User: The target is a putative HNHc nuclease from Enterococcus.

Target sequence: RFIDPRRFTVQQRNFIYALIGDIFIDTGMPTDFWKEFFYFRFEGVTGRKISLKDESSTTVSDANILANIILDFIFEHDIPFKNGYEILPQNEQYFFYKCLTNRVCCSCGKKNADIHHVDSVGMGNNRKKINNSGRRFMALCRECHTKIHVEGFTTFTTKRKLTAVVLKDSDLKRLGLNIIE

Starting minibinder: MREEFKKILLEFFEKNAKYLTDKQQKWFKKPIKYFVKHATNDDQFDRFFKFFKKLIEEFKKKKK

Computed backbone of the complex, before any changes:
């Protein structure tokens, strides 16, 4: 087993607690209830106990597993989330991936989001032959898509702490996006 | 042993469900179902049952 030498970050802990907070708001069940449930699921998946106390030896990798377990629950049960998570961990990818695969706007949480192609295809260039492998995407509703067009990618994403992700070829196919092979 | 703890947890929930709203009952059941399916030892069952008792007492206080 690979052992990650990095201790989890304050940003990871804050993100996990923010996710649990959103579940509390929607369900009415206390955050301690959800913490016990998700920590138990972590034990089921990994065979290890987890703690987010300052003294714990919990790694970046384990905190990511825990966050992903909670994110899976949120998307499975359509738990609403607030406009953007102000405290996203550095290099957060899984949240934005889940938004894409579930077509949920990563900015505002609206359903039936469009798949926004972030890297310019070269406006006025040949769009028919575009290979989407290696390109970046983000899920945006029509309103947020208009905003990113008006404000520009950098301004829009920096203000809202959003990012775009590269999708695996299997996910591109499932979402109906072209792959040139 | 698993079936015995499942029965104990479900009976406890059923006896105390009146202290929960319908929405709370819905969400309370999901961890119970997952726990019953995946718990493997008495320590896990004891820990979870103690935790459920604590939560029900908190809801009883708020109902009164």
């Amino acid at each position: 087993r690979f052992i990650d030498p990095r201790r989890f970050t304050v940003q990871q802990r804050n993100f996990i607690y923010a996710l649990i907070g959103d579940i509390f708001i929607d369900t009415g069940m206390p955050t301690d209830f959800w913490k016990e449930f998700f920590y138990f699921r972590f034990e089921g998946v990994t065979g290890r106990k987890i703690s987010l106390k300052d003294e714990s030896s919990t790694t970046v990798s384990d905190a990511n597993i825990l966050a992903n377990i909670i994110l899976d629950f949120i998307f499975e049960h359509d738990i609403p989330f607030k406009n953007g998570y102000e405290i996203l961990p550095q290099n957060e990818q899984y949240f934005f991936y889940k938004c894409l695969t579930n077509r949920v706007c990563c900015s505002c949480g609206k359903k039936n989001a469009d798949i926004h192609h972030v890297d310019s295809v070269g406006m006025g260039n040949n769009r028919k032959k575009i290979n989407n492998s290696g390109r970046r995407f983000m899920a945006l509703c029509r309103e947020c898509h208009t905003k990113i067009h008006v404000e520009g990618f950098t301004t829009f994403t920096t203000k809202r702490k959003l990012t775009a992700v590269v999708l695996k070829d299997s996910d591109l196919k499932r979402l109906g996006l072209n792959i040139i092979e | 042993m698993r079936e015995e703890f499942k029965k104990i947890l479900l009976e406890f929930f059923e006896k105390n469900a009146k202290y929960l709203t319908d929405k709370q009952q819905k969400w309370f059941k999901k961890p119970i179902k997952y726990f019953v399916k995946h718990a493997t030892n008495d320590d896990q069952f004891d820990r979870f049952f103690k935790f459920f008792k604590k939560l029900i007492e908190e809801f009883k206080k708020k109902k009164k």

Advisor: Every structure and change in binding described here is predicted, not measured.

User: The binder's Pro31 sits in helix 2, with no contacts to assign because the starting design has no reliable placement on the target. Explain what Pro31Thr does to binding.

Advisor: It enhances predicted binding, and this design becomes the parent sequence. Thr31 rests against the target's Phe33, Trp34 and Phe37. Replacing proline restores a backbone NH, which probably steadies the helix, and threonine seems compact enough to fit among these rings.

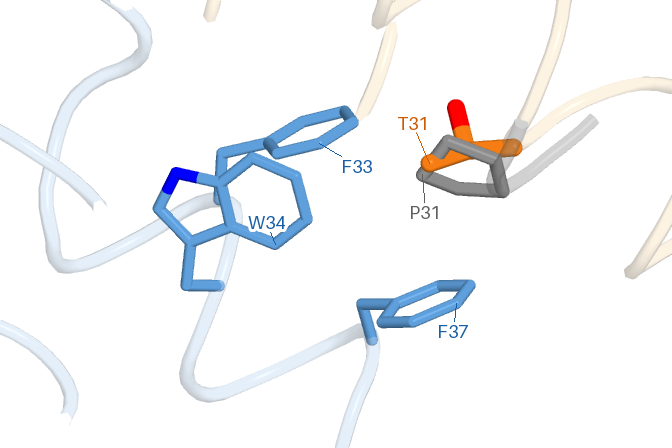
Pro31Thr is shown with the old side chain in gray, the new one in orange, and target Phe33, Trp34 and Phe37 in blue. Only one of the repeated predictions is pictured each time, with dashes for its possible hydrogen bonds; the text goes by what most predictions agree on, which may be fewer bonds.

User: Binder Lys23 hydrogen-bonds to the target's Asp26 backbone and touches Thr27. Ala39 meets target Phe40, Phe51 meets Asp32, Phe33 and Glu36, and Leu55 meets Pro30 and Phe33. Tell me whether combining Lys23Arg, Ala39Phe, Phe51Glu and Leu55Tyr affects binding.

Advisor: It seems to: predicted binding weakens greatly, and the binder has no clear placement. Glu51 would put a negative charge beside the target's acidic Asp32 and Glu36, a plausible cause, though the four edits can't be separated.

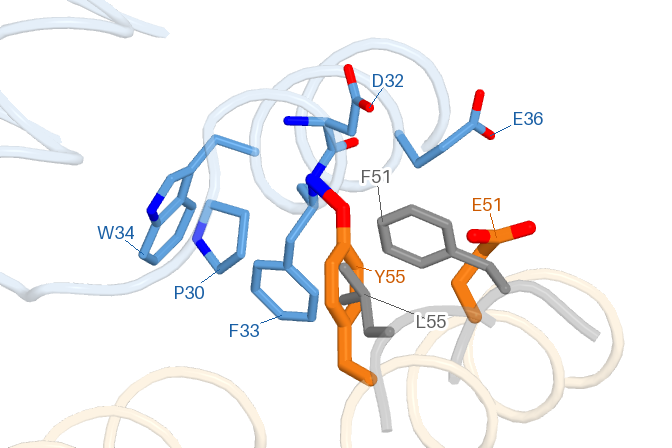
Leu55Tyr and Phe51Glu are shown with target Pro30, Asp32, Phe33 and Glu36.

User: His38, in binder helix 2, leans on target Phe40. Tell me what His38Arg does to affinity.

Advisor: It lowers predicted affinity. Arg38 still reaches Phe40, but the binder's neighboring Ala39 loses contact with that ring. A long, flexible side chain may suit this spot less well than a compact imidazole.

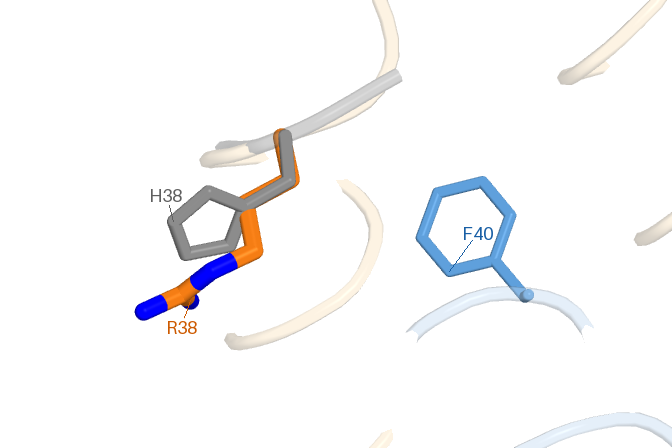
His38Arg is shown beside target Phe40.

User: Along with the contacts of binder His38, Phe51 and Leu55, Phe59 in helix 3 covers target Met29 and Pro30. Good or bad for binding: His38Phe, Phe51Tyr, Leu55Gln and Phe59Tyr together?

Advisor: Bad, by prediction, and the docking becomes uncertain. Three edits add polar groups to the hydrophobic face of helix 3, where burying them could be costly, but no single edit can be blamed.

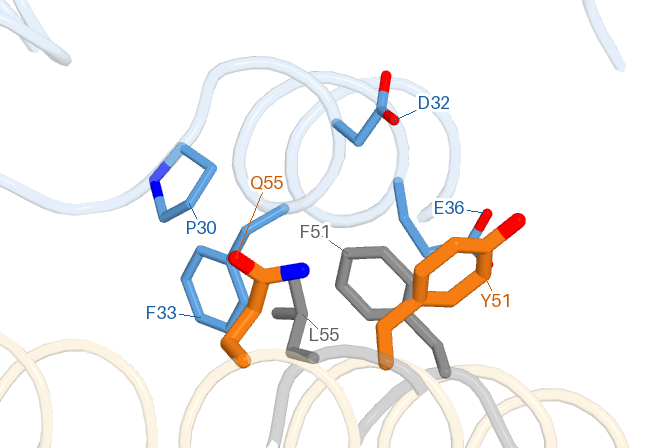
Phe51Tyr and Leu55Gln appear with target Pro30, Asp32, Phe33 and Glu36.

User: Binder Thr31 nestles among the target's Phe33, Trp34 and Phe37. Is binding preserved in the Thr31Arg variant?

Advisor: No, predicted binding is sharply reduced, with no dependable bound arrangement. Arginine favors helices, so helix stability alone can't explain what this position needs. The aromatic cluster probably has little room for a long, charged side chain.

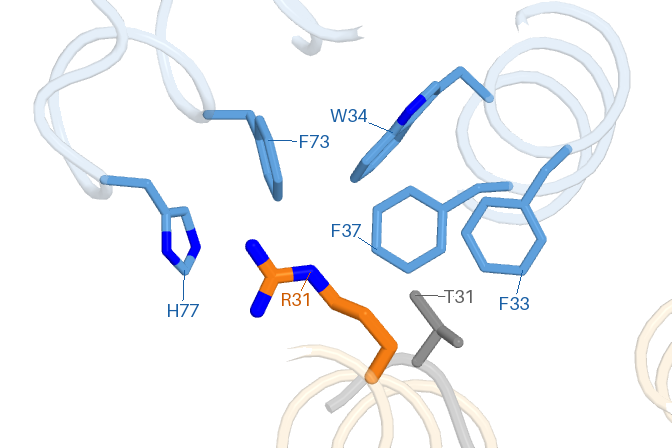
Thr31Arg is shown with target Phe33, Trp34, Phe37, Phe73 and His77.

User: Arg47, in binder helix 3, forms salt bridges with target Glu36 and Glu43, close to the similarly charged Lys49. Explain what Arg47Lys does to binding.

Advisor: It impairs modelled binding. Lys47 only grazes Glu36, and both salt bridges disappear although the charge is kept. Arginine's broad guanidinium group can likely span two carboxylates as lysine's single amine cannot, and this parent sequence seems to depend on that link.

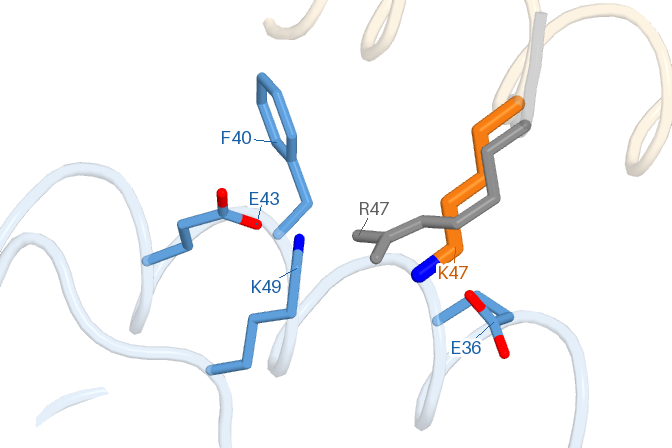
Arg47Lys appears with target Glu36, Phe40, Glu43 and Lys49.

User: Gln24, in binder helix 2, hydrogen-bonds to the target's Gly28 backbone and lies against Gly28 and Met29. Tell me whether Gln24Leu affects binding.

Advisor: It seems to: computed binding weakens, and the binder's position becomes unclear. Leucine could offer hydrophobic contact to Met29, but its side chain cannot hydrogen-bond, which probably costs an anchor on this target loop.

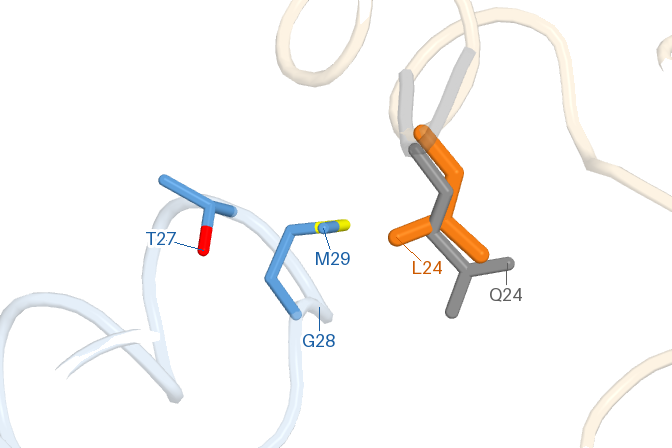
Gln24Leu is shown with target Thr27, Gly28 and Met29.

User: Binder Trp27 touches target Thr27, Trp34, Phe73 and His77. Binder Tyr34 touches Phe37, Phe40 and Arg41, hydrogen-bonding to the last, while Ala39 and Leu55 meet target Phe40, and Pro30 and Phe33, respectively. What do Trp27Leu, Tyr34Arg, Ala39Phe and Leu55Trp together do to affinity?

Advisor: They lower predicted affinity greatly, leaving no trustworthy docking. Helix 2 loses two aromatic rings, and Arg34 would face the target's positive Arg41. Either could hurt, as could the added bulk at binder positions 39 and 55.

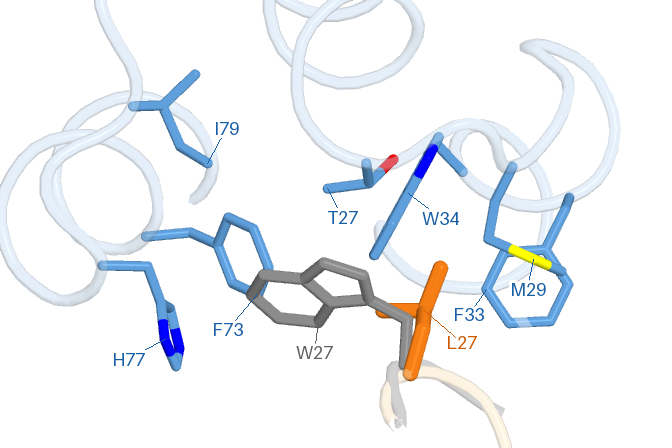
Trp27Leu, laid onto the parent sequence's pose, is shown with target Thr27, Trp34, Phe73 and His77.

User: Binder Gln24 reaches the target's Gly28 backbone with its hydrogen bond. Good or bad for binding: Gln24Asn?

Advisor: Bad for predicted binding, and no settled complex emerges. Asparagine keeps the amide but is one methylene shorter, which suggests that reach matters here as well as chemistry.

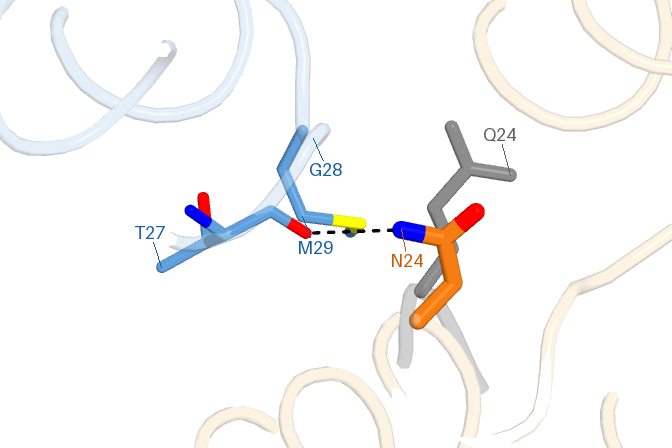
Gln24Asn appears with target Thr27, Gly28 and Met29.

User: Glu11, in binder helix 1, makes no consistent contact with the target. Is binding preserved in the Glu11Asp variant?

Advisor: Yes, predicted binding is essentially preserved, and the parent sequence keeps Glu11. Asp11 also stays clear of the target, so shortening the side chain presumably matters little.

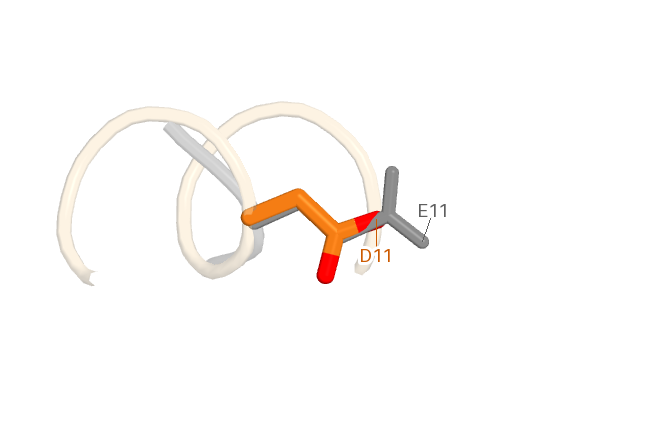
Glu11Asp is shown with no target residue near enough to draw.

User: Back at binder Gln24, against target Gly28 and Met29, explain what Gln24Glu does to binding.

Advisor: It severely impairs predicted binding, and the binder can't be placed reliably. Glutamate has glutamine's length but cannot donate a hydrogen bond, and its charge may be unwelcome near backbone carbonyls. Together with leucine and asparagine, it points to a need for a neutral donor with enough reach.

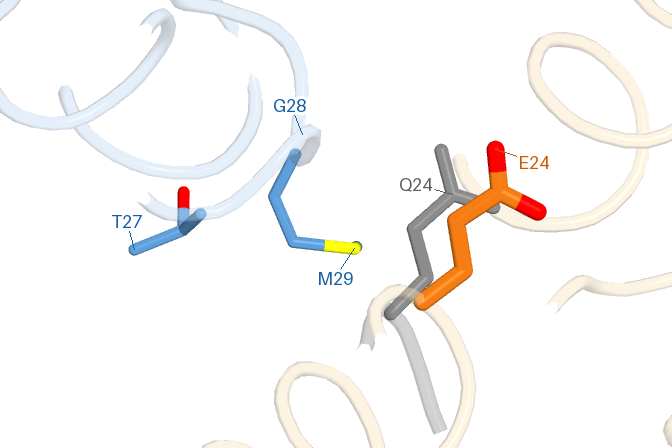
Gln24Glu, laid onto the parent sequence's pose, is shown with target Thr27, Gly28 and Met29.

User: Lys23, in binder helix 2, bonds to the target's Asp26 backbone and rests on Thr27. Tell me whether Lys23Phe affects binding.

Advisor: It seems to: modelled binding weakens drastically, with no well-defined docking. A phenyl ring cannot replace the amine's hydrogen bond and is probably a poor match for this polar edge of the site.

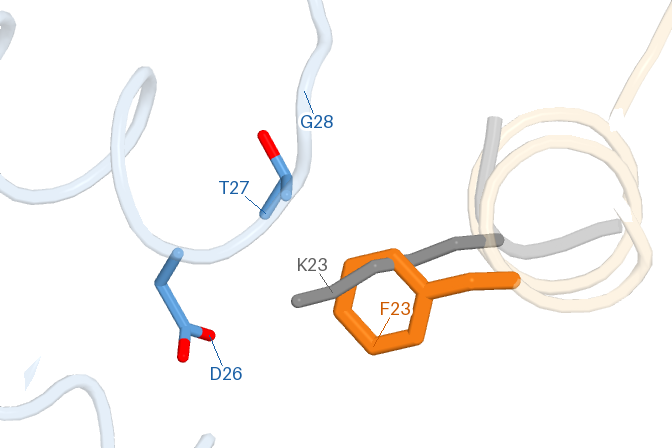
Lys23Phe appears with target Asp26, Thr27 and Gly28.

User: Binder Phe28 contacts target Met29 and Phe33. Ala39, in the binder's loop, meets Phe40, while in helix 3 Arg47 pairs with target Glu36 and Glu43, and Leu55 covers Pro30 and Phe33. What do Phe28Trp, Ala39Lys, Arg47Pro and Leu55Pro together do to affinity?

Advisor: They lower expected affinity steeply, and no convincing complex forms. Two prolines probably disrupt helix 3, and one also removes the salt bridges, though the other edits may contribute.

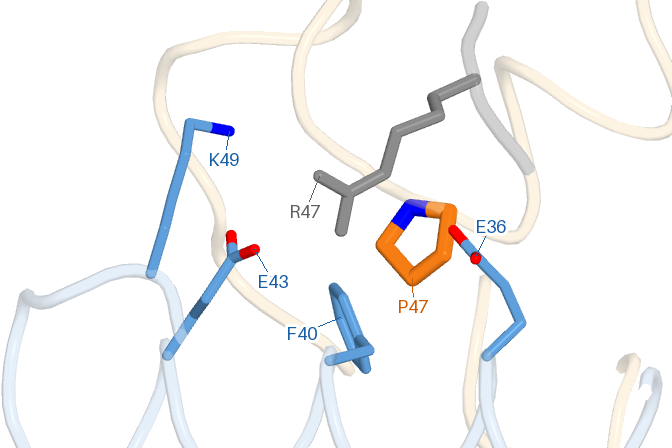
Arg47Pro, laid onto the parent sequence's pose, is shown with target Glu36, Phe40, Glu43 and Lys49.

User: Lys30, in binder helix 2, just brushes target His77. Good or bad for binding: Lys30Trp?

Advisor: Very good: predicted binding improves greatly, and the parent sequence now carries Trp30 alongside Thr31. Trp30 lies against the target's Phe37, Phe73 and His77, and binder Phe48 gains contact with Phe37. The broad indole likely covers an aromatic surface that lysine leaves mostly bare.

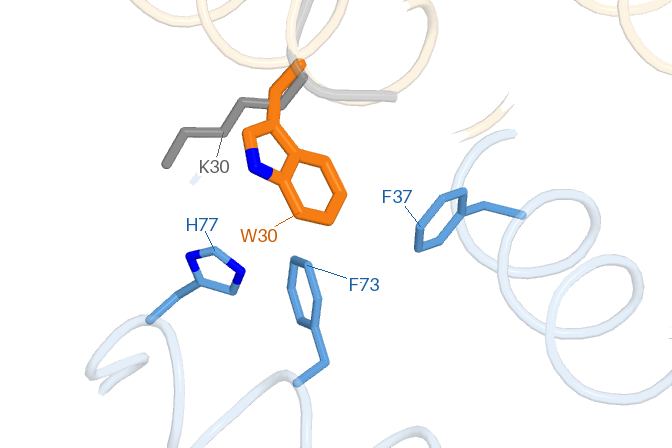
Lys30Trp is shown with target Phe37, Phe73 and His77.

User: Binder Lys23 holds the target's Asp26 backbone, Trp27 sits against Thr27, Trp34, Phe73 and His77, Phe28 touches Met29, and Asp43 forms a salt bridge with target Lys49. Is binding preserved with Lys23Glu, Trp27Arg, Phe28Trp and Asp43Gly?

Advisor: No, predicted binding is greatly reduced, and the binder docks differently. Its Glu23 pairs with target Lys49, and Arg27 pairs with Glu36 and Glu43 while lying near that same lysine. Arg27 and Trp28 touch target Phe40, and Gly43 makes no lasting contact. The new salt bridges apparently can't make up for the original aromatic packing, though no edit is isolated.

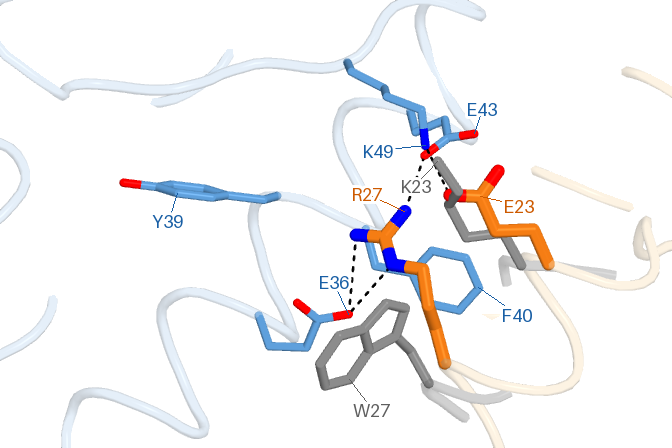
Trp27Arg and Lys23Glu appear with target Glu36, Phe40, Glu43 and Lys49, with the old binder laid onto the variant's pose.

User: Glu58, in binder helix 3, has no persistent target contact. Explain what Glu58Gln does to binding.

Advisor: It leaves predicted binding about unchanged, so the edit isn't kept. Gln58 skims target Pro30, and elsewhere binder Asp43 loses its salt bridge to Lys49. Neither contact appears decisive.

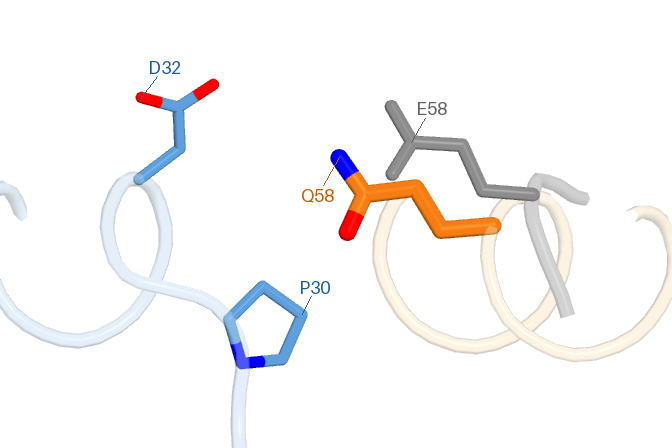
Glu58Gln is shown with target Pro30 and Asp32.

User: In binder helix 3, Phe52 touches target Phe33, and Leu55 touches Pro30 and Phe33. The binder's Glu14 and Lys62 have no regular target partners. Tell me whether combining Glu14Asn, Phe52Val, Leu55Ala and Lys62Ala affects binding.

Advisor: It seems to: predicted binding improves, and all four edits enter the parent sequence. Val52 only grazes Phe33, Ala55 keeps Pro30, and Asn14 and Ala62 stay off the target. Binder Phe48 switches from target Phe37 to Phe33, Lys54 gains a salt bridge with Asp32, and Phe59 gains contact with Met29. Smaller side chains may let helix 3 settle more favorably, but the credit belongs to the set.

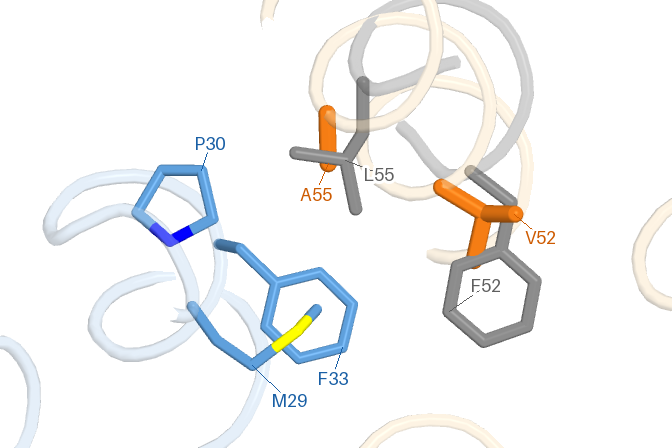
Leu55Ala and Phe52Val appear with target Met29, Pro30 and Phe33.

User: In this parent sequence, binder Arg47 still bridges target Glu36 and Glu43 near Lys49. Tell me what Arg47Lys does to affinity now.

Advisor: It leaves predicted affinity about unchanged, and Arg47 stays. Lys47 again loses both bridges and only brushes Glu36, and binder Asp43 loses its pairing with Lys49. The contacts don't explain why the edit is now tolerated, though better packing elsewhere may make these bridges less necessary.

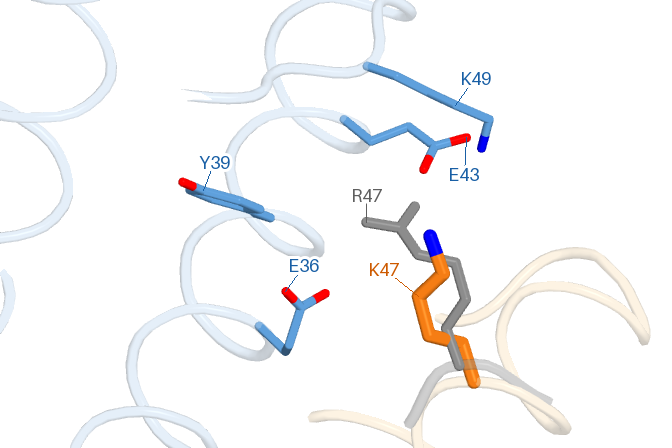
Arg47Lys is shown with target Glu36, Tyr39, Glu43 and Lys49.

User: Which design is best overall, and what does this target want from a binder?

Advisor: The best carries Glu14Asn, Lys30Trp, Pro31Thr, Phe52Val, Leu55Ala and Lys62Ala. It is predicted to bind far better than the start, with a confidently modelled interface.

Final sequence: MREEFKKILLEFFNKNAKYLTDKQQKWFKWTIKYFVKHATNDDQFDRFFKFVKKAIEEFKKAKK

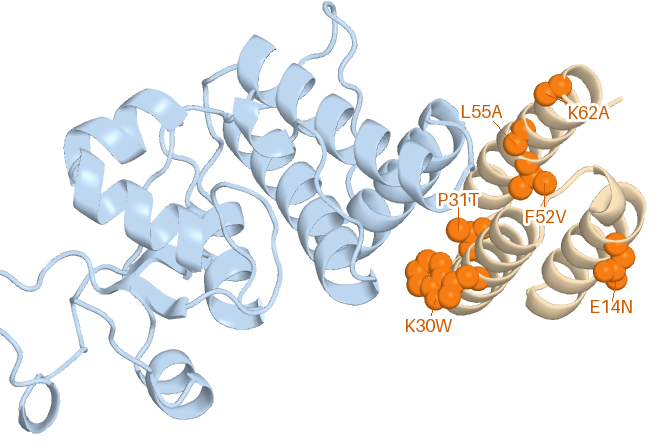
The whole final complex shows the target in pale blue and the binder in pale orange, with side chains that differ from the start as orange spheres.

The predictions favor an aromatic face on binder helix 2, with Trp27, Trp30 and Tyr34 surrounding a compact Thr31, set against the target's Phe33, Trp34, Phe37, Phe73 and His77. Single edits support positions 30 and 31, while the case for 27 and 34 rests on contacts and combined edits. At one end of that face, binder Lys23 and Gln24 supply hydrogen bonds to the target's backbone. At the other, His38 suits target Phe40 better than arginine does.

On binder helix 3, the predictions favor phenylalanines at 48, 51 and 59, with smaller residues at 52 and 55, at least as part of a set. Arg47 and Lys54 complement the target's acidic Glu36, Glu43 and Asp32, though the need for arginine depends on the rest of the interface.

They disfavor proline or arginine at binder position 31, phenylalanine at 23, and a shorter, nonpolar or acidic replacement for Gln24. Combined edits also caution against prolines in helix 3 and against trading interface aromatics for charged residues, even when new salt bridges result.